# Nanobody recognition of a Mesoplasma tRNA deaminase

The target, tRNA(adenine(34)) deaminase from Mesoplasma: MEDKYYERLMELIKIPLANNDIPVSALIVDKNGNIIAEGYNDRVKNNTISGHAEINAINQALKDNTKLNDCVIYTTLEPCGMCYSAIRQAKIKSVDYILNNDKNDVTRSFALHDNYLSLNKNTTKEQEEEYQTILSEFFNQNIR

The starting nanobody, numbered sequentially along its chain: EVQLVESGGGLVQAGGSLRLSCVASGITIEGRWMAWYRQPPGNERDWVATIIVSLLMYADSVKGRFTVSRDNAKNTLYLQMNSLEPEDTATYYCWDNRAKIWGQGTLVTVSS

In silico complex, binder last:
Amino acid sequence: MEDKYYERLMELIKIPLANNDIPVSALIVDKNGNIIAEGYNDRVKNNTISGHAEINAINQALKDNTKLNDCVIYTTLEPCGMCYSAIRQAKIKSVDYILNNDKNDVTRSFALHDNYLSLNKNTTKEQEEEYQTILSEFFNQNIR
Amino acid sequence: EVQLVESGGGLVQAGGSLRLSCVASGITIEGRWMAWYRQPPGNERDWVATIIVSLLMYADSVKGRFTVSRDNAKNTLYLQMNSLEPEDTATYYCWDNRAKIWGQGTLVTVSS
């Protein structure tokens, strides 16, 4: 993943980390390479998890009536089926992510037959290992 | 009253397989944030895997060898462990994040 997007994603995950939320973030980038919206997981410190970083980024962009076709969404974690559907309805053409979500058999099945939205793992070995370490540390600290 | 009961542990040779079960009562496990942790002898509990509605993640040390699944009809969480190594020797615990509870654990011993 291009360093400027990776670095911004890693900065954003500090917010859910501080709130004991799963550290997931997302960026929407236009065709010129500009970051036009950002999201992070902010839904729940209690008991419900979804990939809401993507939803929050889309909702931020839509407040300004920004047209999202031809945009790319960059995420730390592979989006769940709910977020994949929202990304597709927003007409974003590509999802680029760092780390696989192993619950993702349904989303990958949809992506195989999607002629518009592409789902791409876009990471370096170092980026993936750094983010995996952050997740592992979060889950170990979450129990006390 | 919420209870989690782990079972299926035992002694297995390196390279072998085991399937652990966690039977829940007092809650319906479907969609809940649940996890497997393990405590090697003389060490702290380590995260193994987490399953939620939208997320399934594994620790790097077990990725590709361990698989978490649910049977909602039996209200049971599973840990399928393949290609077991001596370093996998631990007491394995099921965790429910909402109730903040552990099971009693099940011991897995992997011999070389």
């Amino acid at each position: 993943m291009e360093d400027k997007y990776y670095e911004r994603l890693m900065e954003l995950i500090k917010i859910p980390l501080a709130n004991n939320d799963i550290p997931v973030s997302a960026l929407i980038v236009d065709k010129n390479g500009n970051i036009i919206a950002e999201g992070y997981n902010d839904r729940v410190k209690n008991n419900t998890i979804s990939g809401h970083a993507e939803i929050n980024a889309i909702n931020q962009a839509l407040k300004d009536n920004t047209k999202l076709n031809d945009c790319v969404i960059y995420t730390t974690l592979e989006p769940c089926g709910m977020c994949y559907s929202a990304i597709r309805q927003a007409k974003i053409k590509s999802v680029d992510y760092i780390l696989n979500n192993d619950k993702n058999d349904v989303t990958r099945s949809f992506a195989l037959h999607d002629n518009y939205l592409s789902l791409n793992k876009n990471t370096t070995k170092e980026q993936e290992e750094e983010y995996q370490t952050i997740l592992s540390e979060f889950f170990n600290q979450n129990i006390r | 009253e919420v209870q989690l009961v782990e079972s299926g542990g035992g002694l297995v040779q390196a390279g072998g397989s085991l399937r652990l079960s966690c039977v829940a009562s007092g809650i319906t496990i479907e969609g809940r944030w649940m996890a497997w942790y393990r405590q090697p002898p003389g060490n702290e509990r380590d995260w193994v895997a987490t399953i939620i509605v939208s997320l399934l993640m594994y620790a790097d040390s077990v990725k590709g060898r361990f698989t978490v699944s649910r049977d909602n009809a039996k209200n049971t969480l599973y840990l399928q462990m393949n290609s077991l190594e001596p370093e996998d020797t631990a007491t394995y615990y099921c965790w429910d994040n909402r109730a903040k509870i552990w099971g009693q654990g099940t011991l897995v011993t992997v011999s070389s």

All structures here were computed, and every verdict on binding is a prediction from a modeled interface, not a measurement.

## CDR2 and the flanking loops

The first candidate, T50I/L56A, showed a large predicted loss of affinity against the starting design, the first incumbent. Binder Thr50 had rested on target Phe139, while Leu56 had packed against target Asp102 and Lys103 and made backbone hydrogen bonds to Asn101 and Asp102. The nanobody now docked differently and lost all of these. Alanine keeps the backbone groups, but may have offered too little side chain to hold them in place.

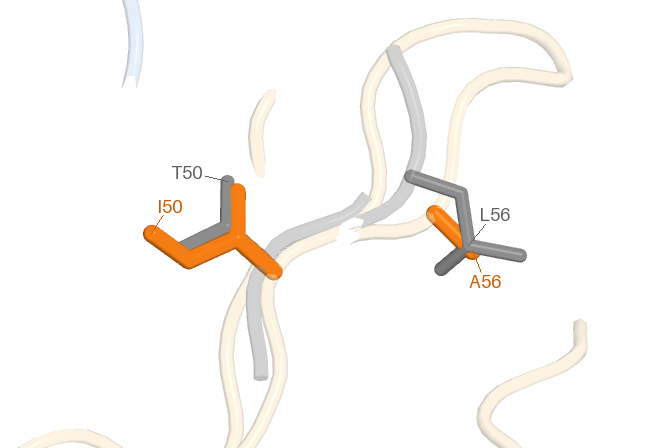
T50I/L56A with the old binder laid onto the new pose, old side chains gray and new ones orange; no target residue (blue in other close-ups) is near enough to draw. Each close-up shows one of several predicted models, with close polar atoms joined by dashes; only those that persist from model to model count as bonds in the text.

N97G/R98L left the nanobody a weaker predicted binder. Glycine removed the hydrogen bond from CDR3 Asn97 to target Asn142, a plausible cause, since position 98 had no steady contact either way. The framework also lost its hold on target Gln132.

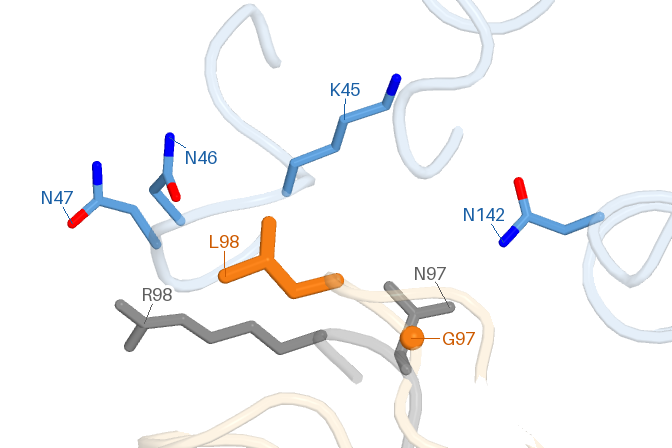
N97G/R98L near target Lys45, Asn46, Asn47 and Asn142.

By the model's reckoning, T50E/S54D was a far weaker binder than the incumbent. It found no reliable pose. Binder Thr50 and Ser54 had lain against target Phe139 and Cys80, and burying carboxylates beside such nonpolar groups could be costly.

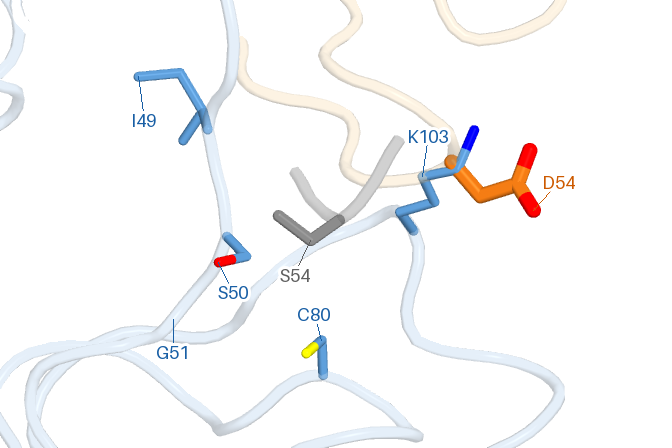
S54D laid onto the earlier pose, near target Ile49, Cys80 and Lys103.

Computationally, S54E/L56I bound comparably to the incumbent, which was retained. Binder Glu54 still touched target Cys80 and hydrogen-bonded through its backbone to Asn101, so negative charge there was not forbidden in itself. Ile56 reproduced leucine's contacts, as suits an aliphatic side chain of equal size.

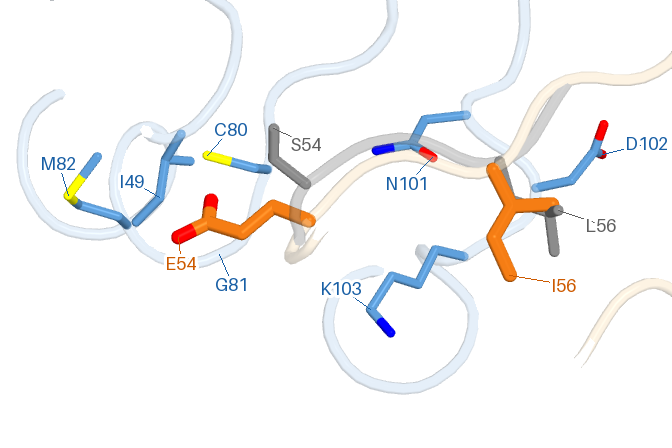
S54E/L56I near target Cys80, Asn101, Asp102 and Lys103.

When E30S/L55I was modeled, the stability of the complex was about unchanged, and the incumbent stayed. The pose differed, however: binder Leu55 had packed on target Leu77, whereas Ile55 met Met10, Lys14 and Ile134. Position 30 made no lasting contact. The tie therefore said little about isoleucine at the original site.

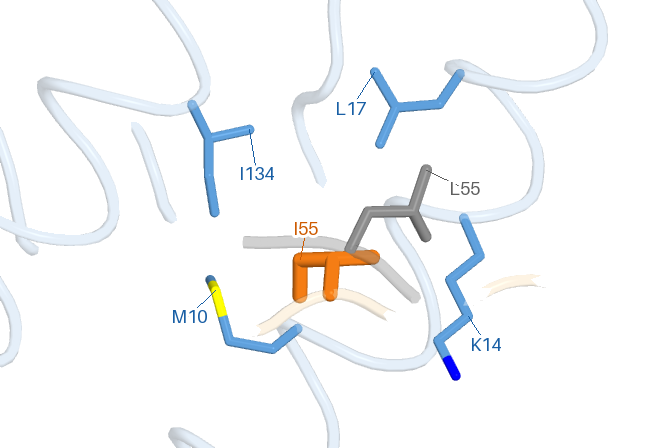
L55I with the old binder laid onto the new pose, near target Met10, Lys14, Leu17 and Ile134.

## The helical face and its surroundings

W33V/Y58R pushed predicted binding sharply downward. The broad indole of CDR1 Trp33 had covered target Ile22, Phe138, Phe139 and Asn142, a span that valine cannot match. In a new pose, Val33 met target Glu137 and Ile143. Binder Arg58 lost tyrosine's packing on target Asp102 and formed no salt bridge in its place.

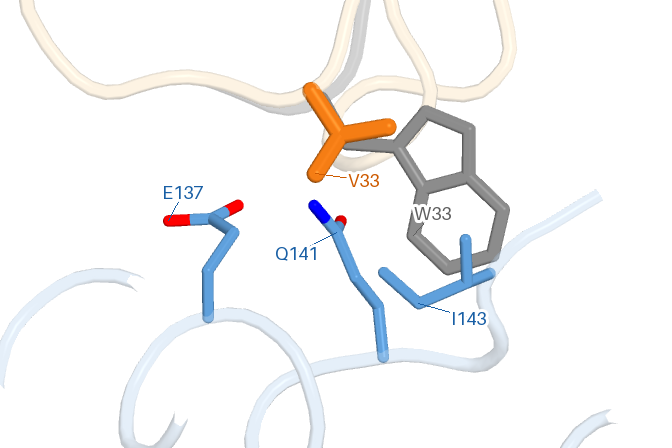
W33V with the old binder laid onto the new pose, near target Glu137, Gln141 and Ile143.

Compared with the incumbent, S54Q/N97D showed a loss of predicted affinity. Binder Gln54 kept serine's contacts with target Cys80 and Asn101, and Asp97 still hydrogen-bonded to target Asn142. The contacts did not explain the decline.

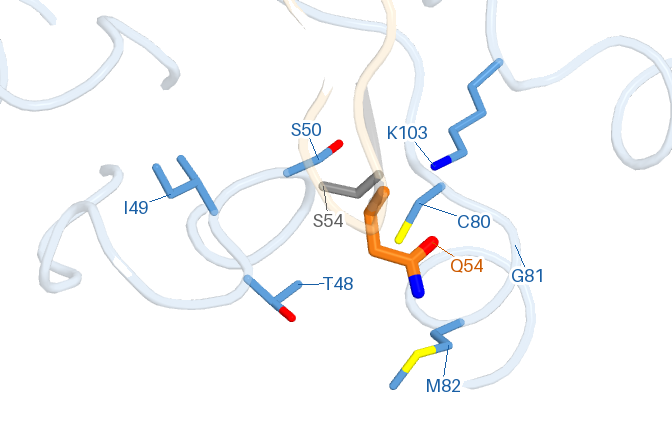
S54Q near target Ile49, Cys80, Met82 and Lys103.

W33R/L56T made for a much weaker predicted binder. No dependable pose emerged. Arginine put a flexible, charged chain where binder Trp33 had covered the target's phenylalanines, and threonine shortened the side chain facing target Asp102 and Lys103. Either could have been responsible.

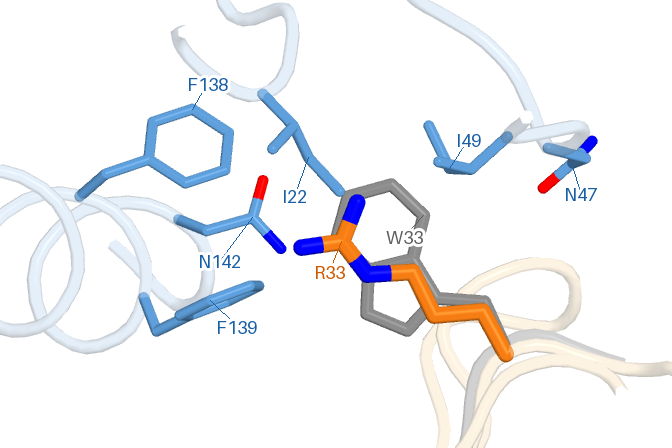
W33R laid onto the earlier pose, near target Ile22, Phe138, Phe139 and Asn142.

The model judged M57G/R98P far weaker than the incumbent. It could not place the nanobody with confidence. Glycine removed the side chain with which binder Met57 had packed on target Leu99. Arg98 had no steady contact to lose, but proline may have distorted CDR3.

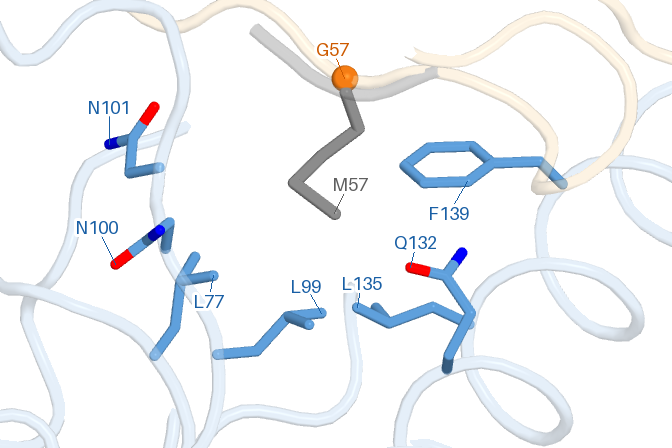
M57G laid onto the earlier pose, near target Leu77, Leu99, Leu135 and Phe139.

## The target's Asn101–Lys103 loop and nearby surface

In the calculations, L56I/R98Y bound about as well as the incumbent and was not adopted. Binder Ile56 again preserved the backbone bonds and packing along target Asn101 to Lys103. Tyr98, like the arginine, found no lasting partner, suggesting that this position contributed little directly.

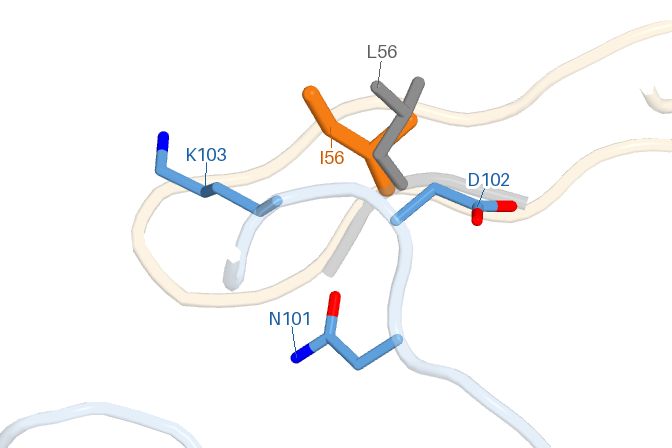
L56I beside target Asn101, Asp102 and Lys103.

Modeling W33R/L55I greatly destabilized the complex. No convincing pose remained. L55I had earlier appeared in a tie, albeit in another pose, so suspicion fell mainly on the loss of binder Trp33 from the hydrophobic patch around target Phe138.

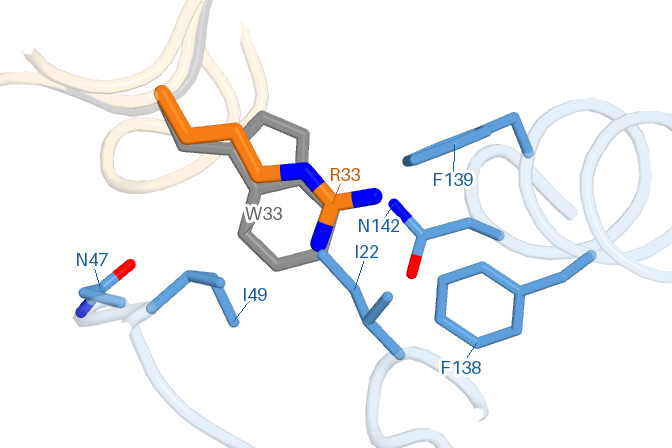
W33R laid onto the earlier pose, near target Ile22, Asn47, Phe138 and Phe139.

T50S/L56F moved predicted binding downward. Binder Ser50 still reached target Phe139. Phe56 kept its hold on target Asn101 and Lys103, but lost both the packing and the backbone-to-backbone hydrogen bond with Asp102. The rigid ring may have fitted this loop less well than an aliphatic chain.

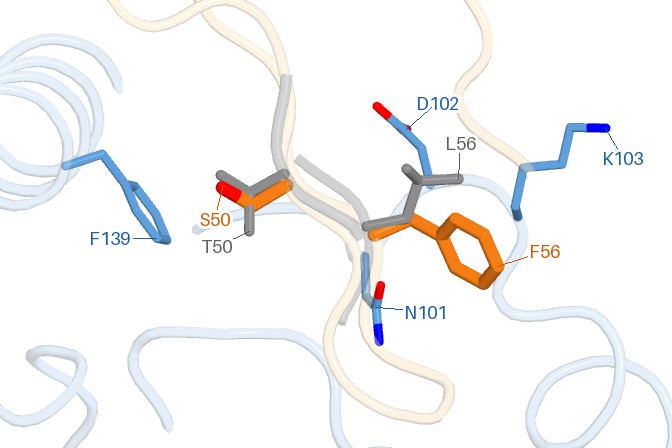
T50S/L56F near target Asn101, Asp102, Lys103 and Phe139.

## The pocket around target Leu77 and Cys80

Relative to the incumbent, V53G/L55Y showed a predicted gain in affinity and replaced it. Binder Leu55 had packed only on target Leu77. Tyrosine, with its larger ring and polar hydroxyl, added packing on Cys80 and Asn101 and a hydrogen bond to the Cys80 backbone. Binder position 53 only grazed the target before and after, although glycine may have helped the loop adjust.

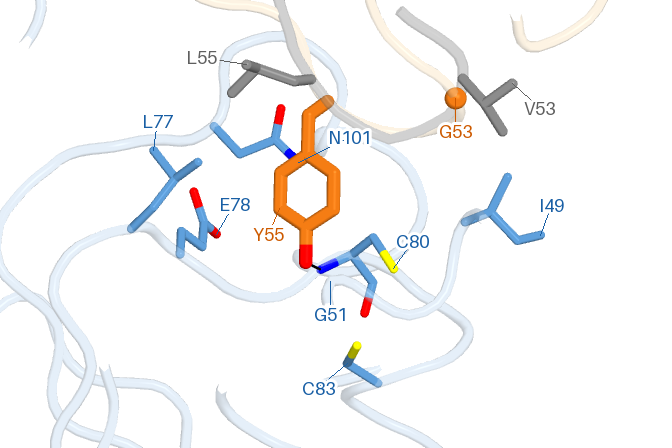
V53G/L55Y near target Ile49, Leu77, Cys80 and Asn101.

Y55W/A59F left the nanobody a far weaker predicted binder than the new incumbent. The model settled on no trustworthy pose. Tryptophan lacks the hydroxyl of binder Tyr55 and may have overfilled its pocket, while Phe59 added bulk where alanine had just brushed target Gln132.

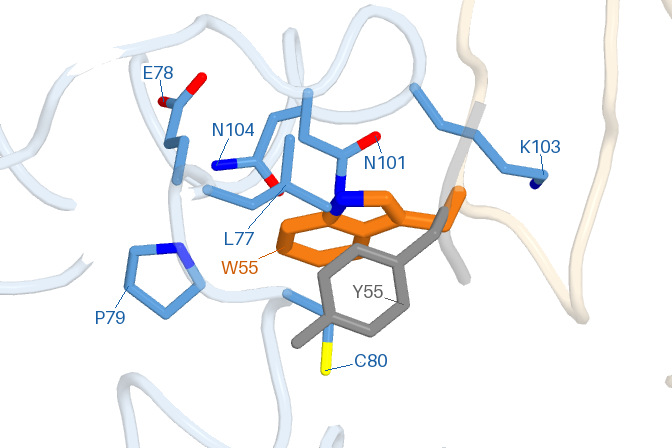
Y55W laid onto the earlier pose, near target Leu77, Pro79, Cys80 and Asn101.

By the model's estimate, W33Y/I52F was much weaker than the incumbent. The nanobody shifted, and Tyr33 met target Ile134 instead of the Phe138 patch. Binder Ile52 had skimmed target Ile22, whereas Phe52 lay against Ile13, Lys14, Leu17 and Ile134. Even an aromatic replacement for Trp33 did not preserve the pose, at least alongside a bulkier residue 52.

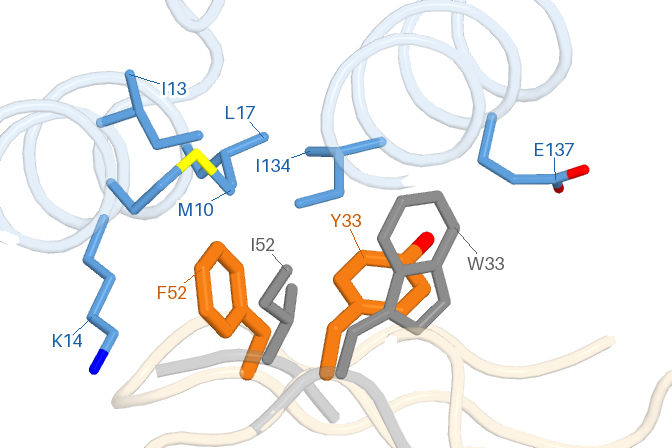
W33Y/I52F with the old binder laid onto the new pose, near target Ile13, Lys14, Leu17 and Ile134.

Computationally, T50I/Y55L bound less favorably than the incumbent. Binder Ile50 maintained the contact with target Phe139. Leu55 touched target Leu77 and Asn101 but gave up both the packing and the hydrogen bond at Cys80. This supported tyrosine's role in the earlier gain, though the second mutation prevented a clean test.

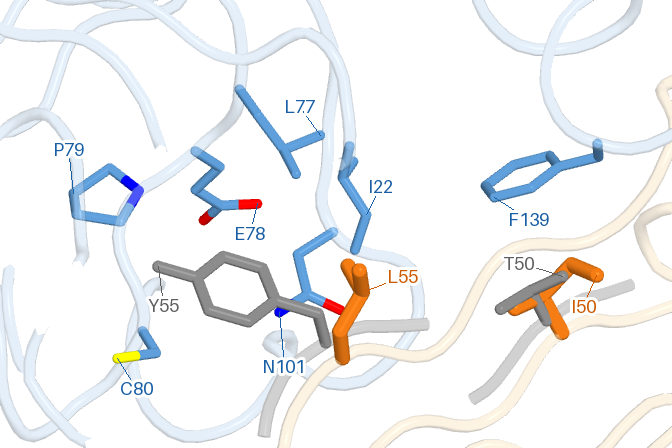
T50I/Y55L near target Leu77, Cys80, Asn101 and Phe139.

## Polar groups bordering CDR2

When I52D/A99E was modeled, the complex was stabilized, and this candidate became the incumbent. Binder Asp52 exchanged isoleucine's glancing contact with target Ile22 for a salt bridge to Arg43. This was the likelier source of the gain, since position 99 stayed clear of the target. Binder Ser54 gained a hydrogen bond to target His52, and Tyr55 moved from target Cys80 and Asn101 toward Ile22 and His52, so its bond to Cys80 appeared dispensable.

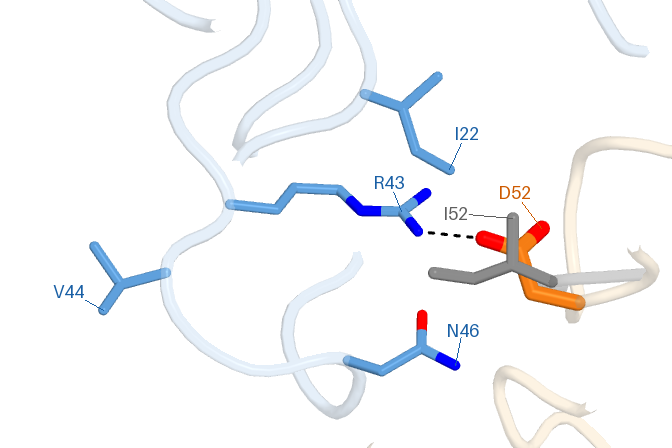
I52D near target Ile22, Arg43, Val44 and Asn46.

R32N/L56R drove predicted binding downward. Binder Asn32 only brushed target Val44, where arginine had made no steady contact. Arg56 kept the backbone bond to target Asn101 but lost leucine's contacts with Asp102 and Lys103, perhaps repelled by the lysine. Binder Ser54 also let go of target His52 and Cys80.

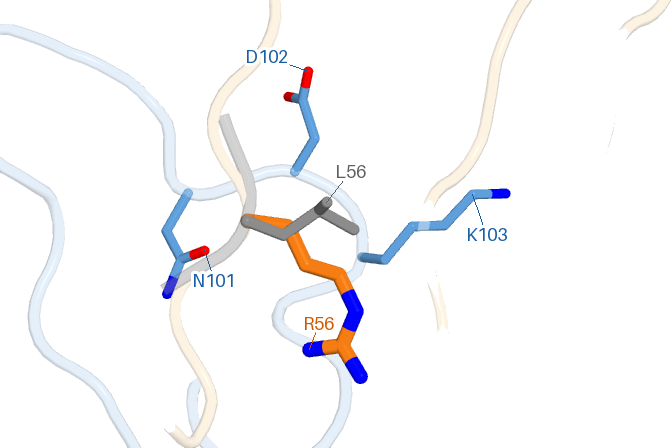
L56R beside target Asn101, Asp102 and Lys103.

## What the target asks of a binder

The best design carried I52D/V53G/L55Y/A99E and was predicted to bind far better than the start, with a confidently modeled interface.

Its sequence: EVQLVESGGGLVQAGGSLRLSCVASGITIEGRWMAWYRQPPGNERDWVATIDGSYLMYADSVKGRFTVSRDNAKNTLYLQMNSLEPEDTATYYCWDNREKIWGQGTLVTVSS

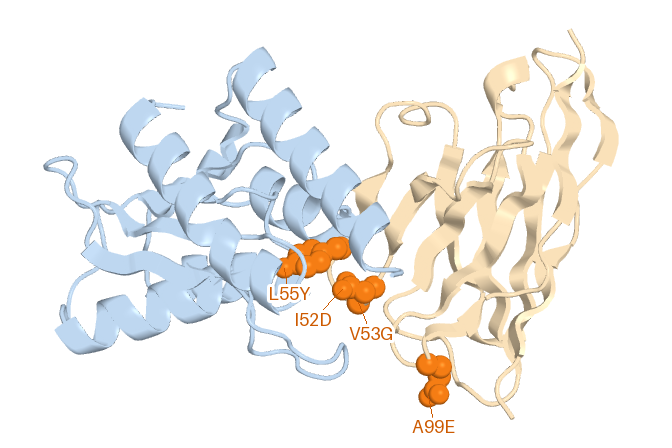
The final complex, with the target pale blue, the binder pale orange and side chains that differ from the start as orange spheres.

The predictions favored a hydrophobic center. Binder Trp33 covered target Ile22, Phe138 and Phe139, with Thr50 and Met57 also meeting Phe139. Framework Tyr37 and Trp47, with Trp95 and Trp102, extended the cover from target Ser136 to Ile143, although these four were never varied.

In CDR2, they favored aspartate at 52 opposite target Arg43, and tyrosine at 55 among target Ile22, Val24, Arg43, His52 and Leu77. Position 56 suited leucine or isoleucine, with its backbone bonded to target Asn101 and Asp102. Binder Ser54 and Asn97 supplied hydrogen bonds to target His52 and Asn142.

The predictions disfavored replacing binder Trp33, stripping the side chain from 57 or 97, putting tryptophan at 55, or making 56 small, aromatic or positively charged. Because mutations always came in pairs, each of these preferences remains an inference.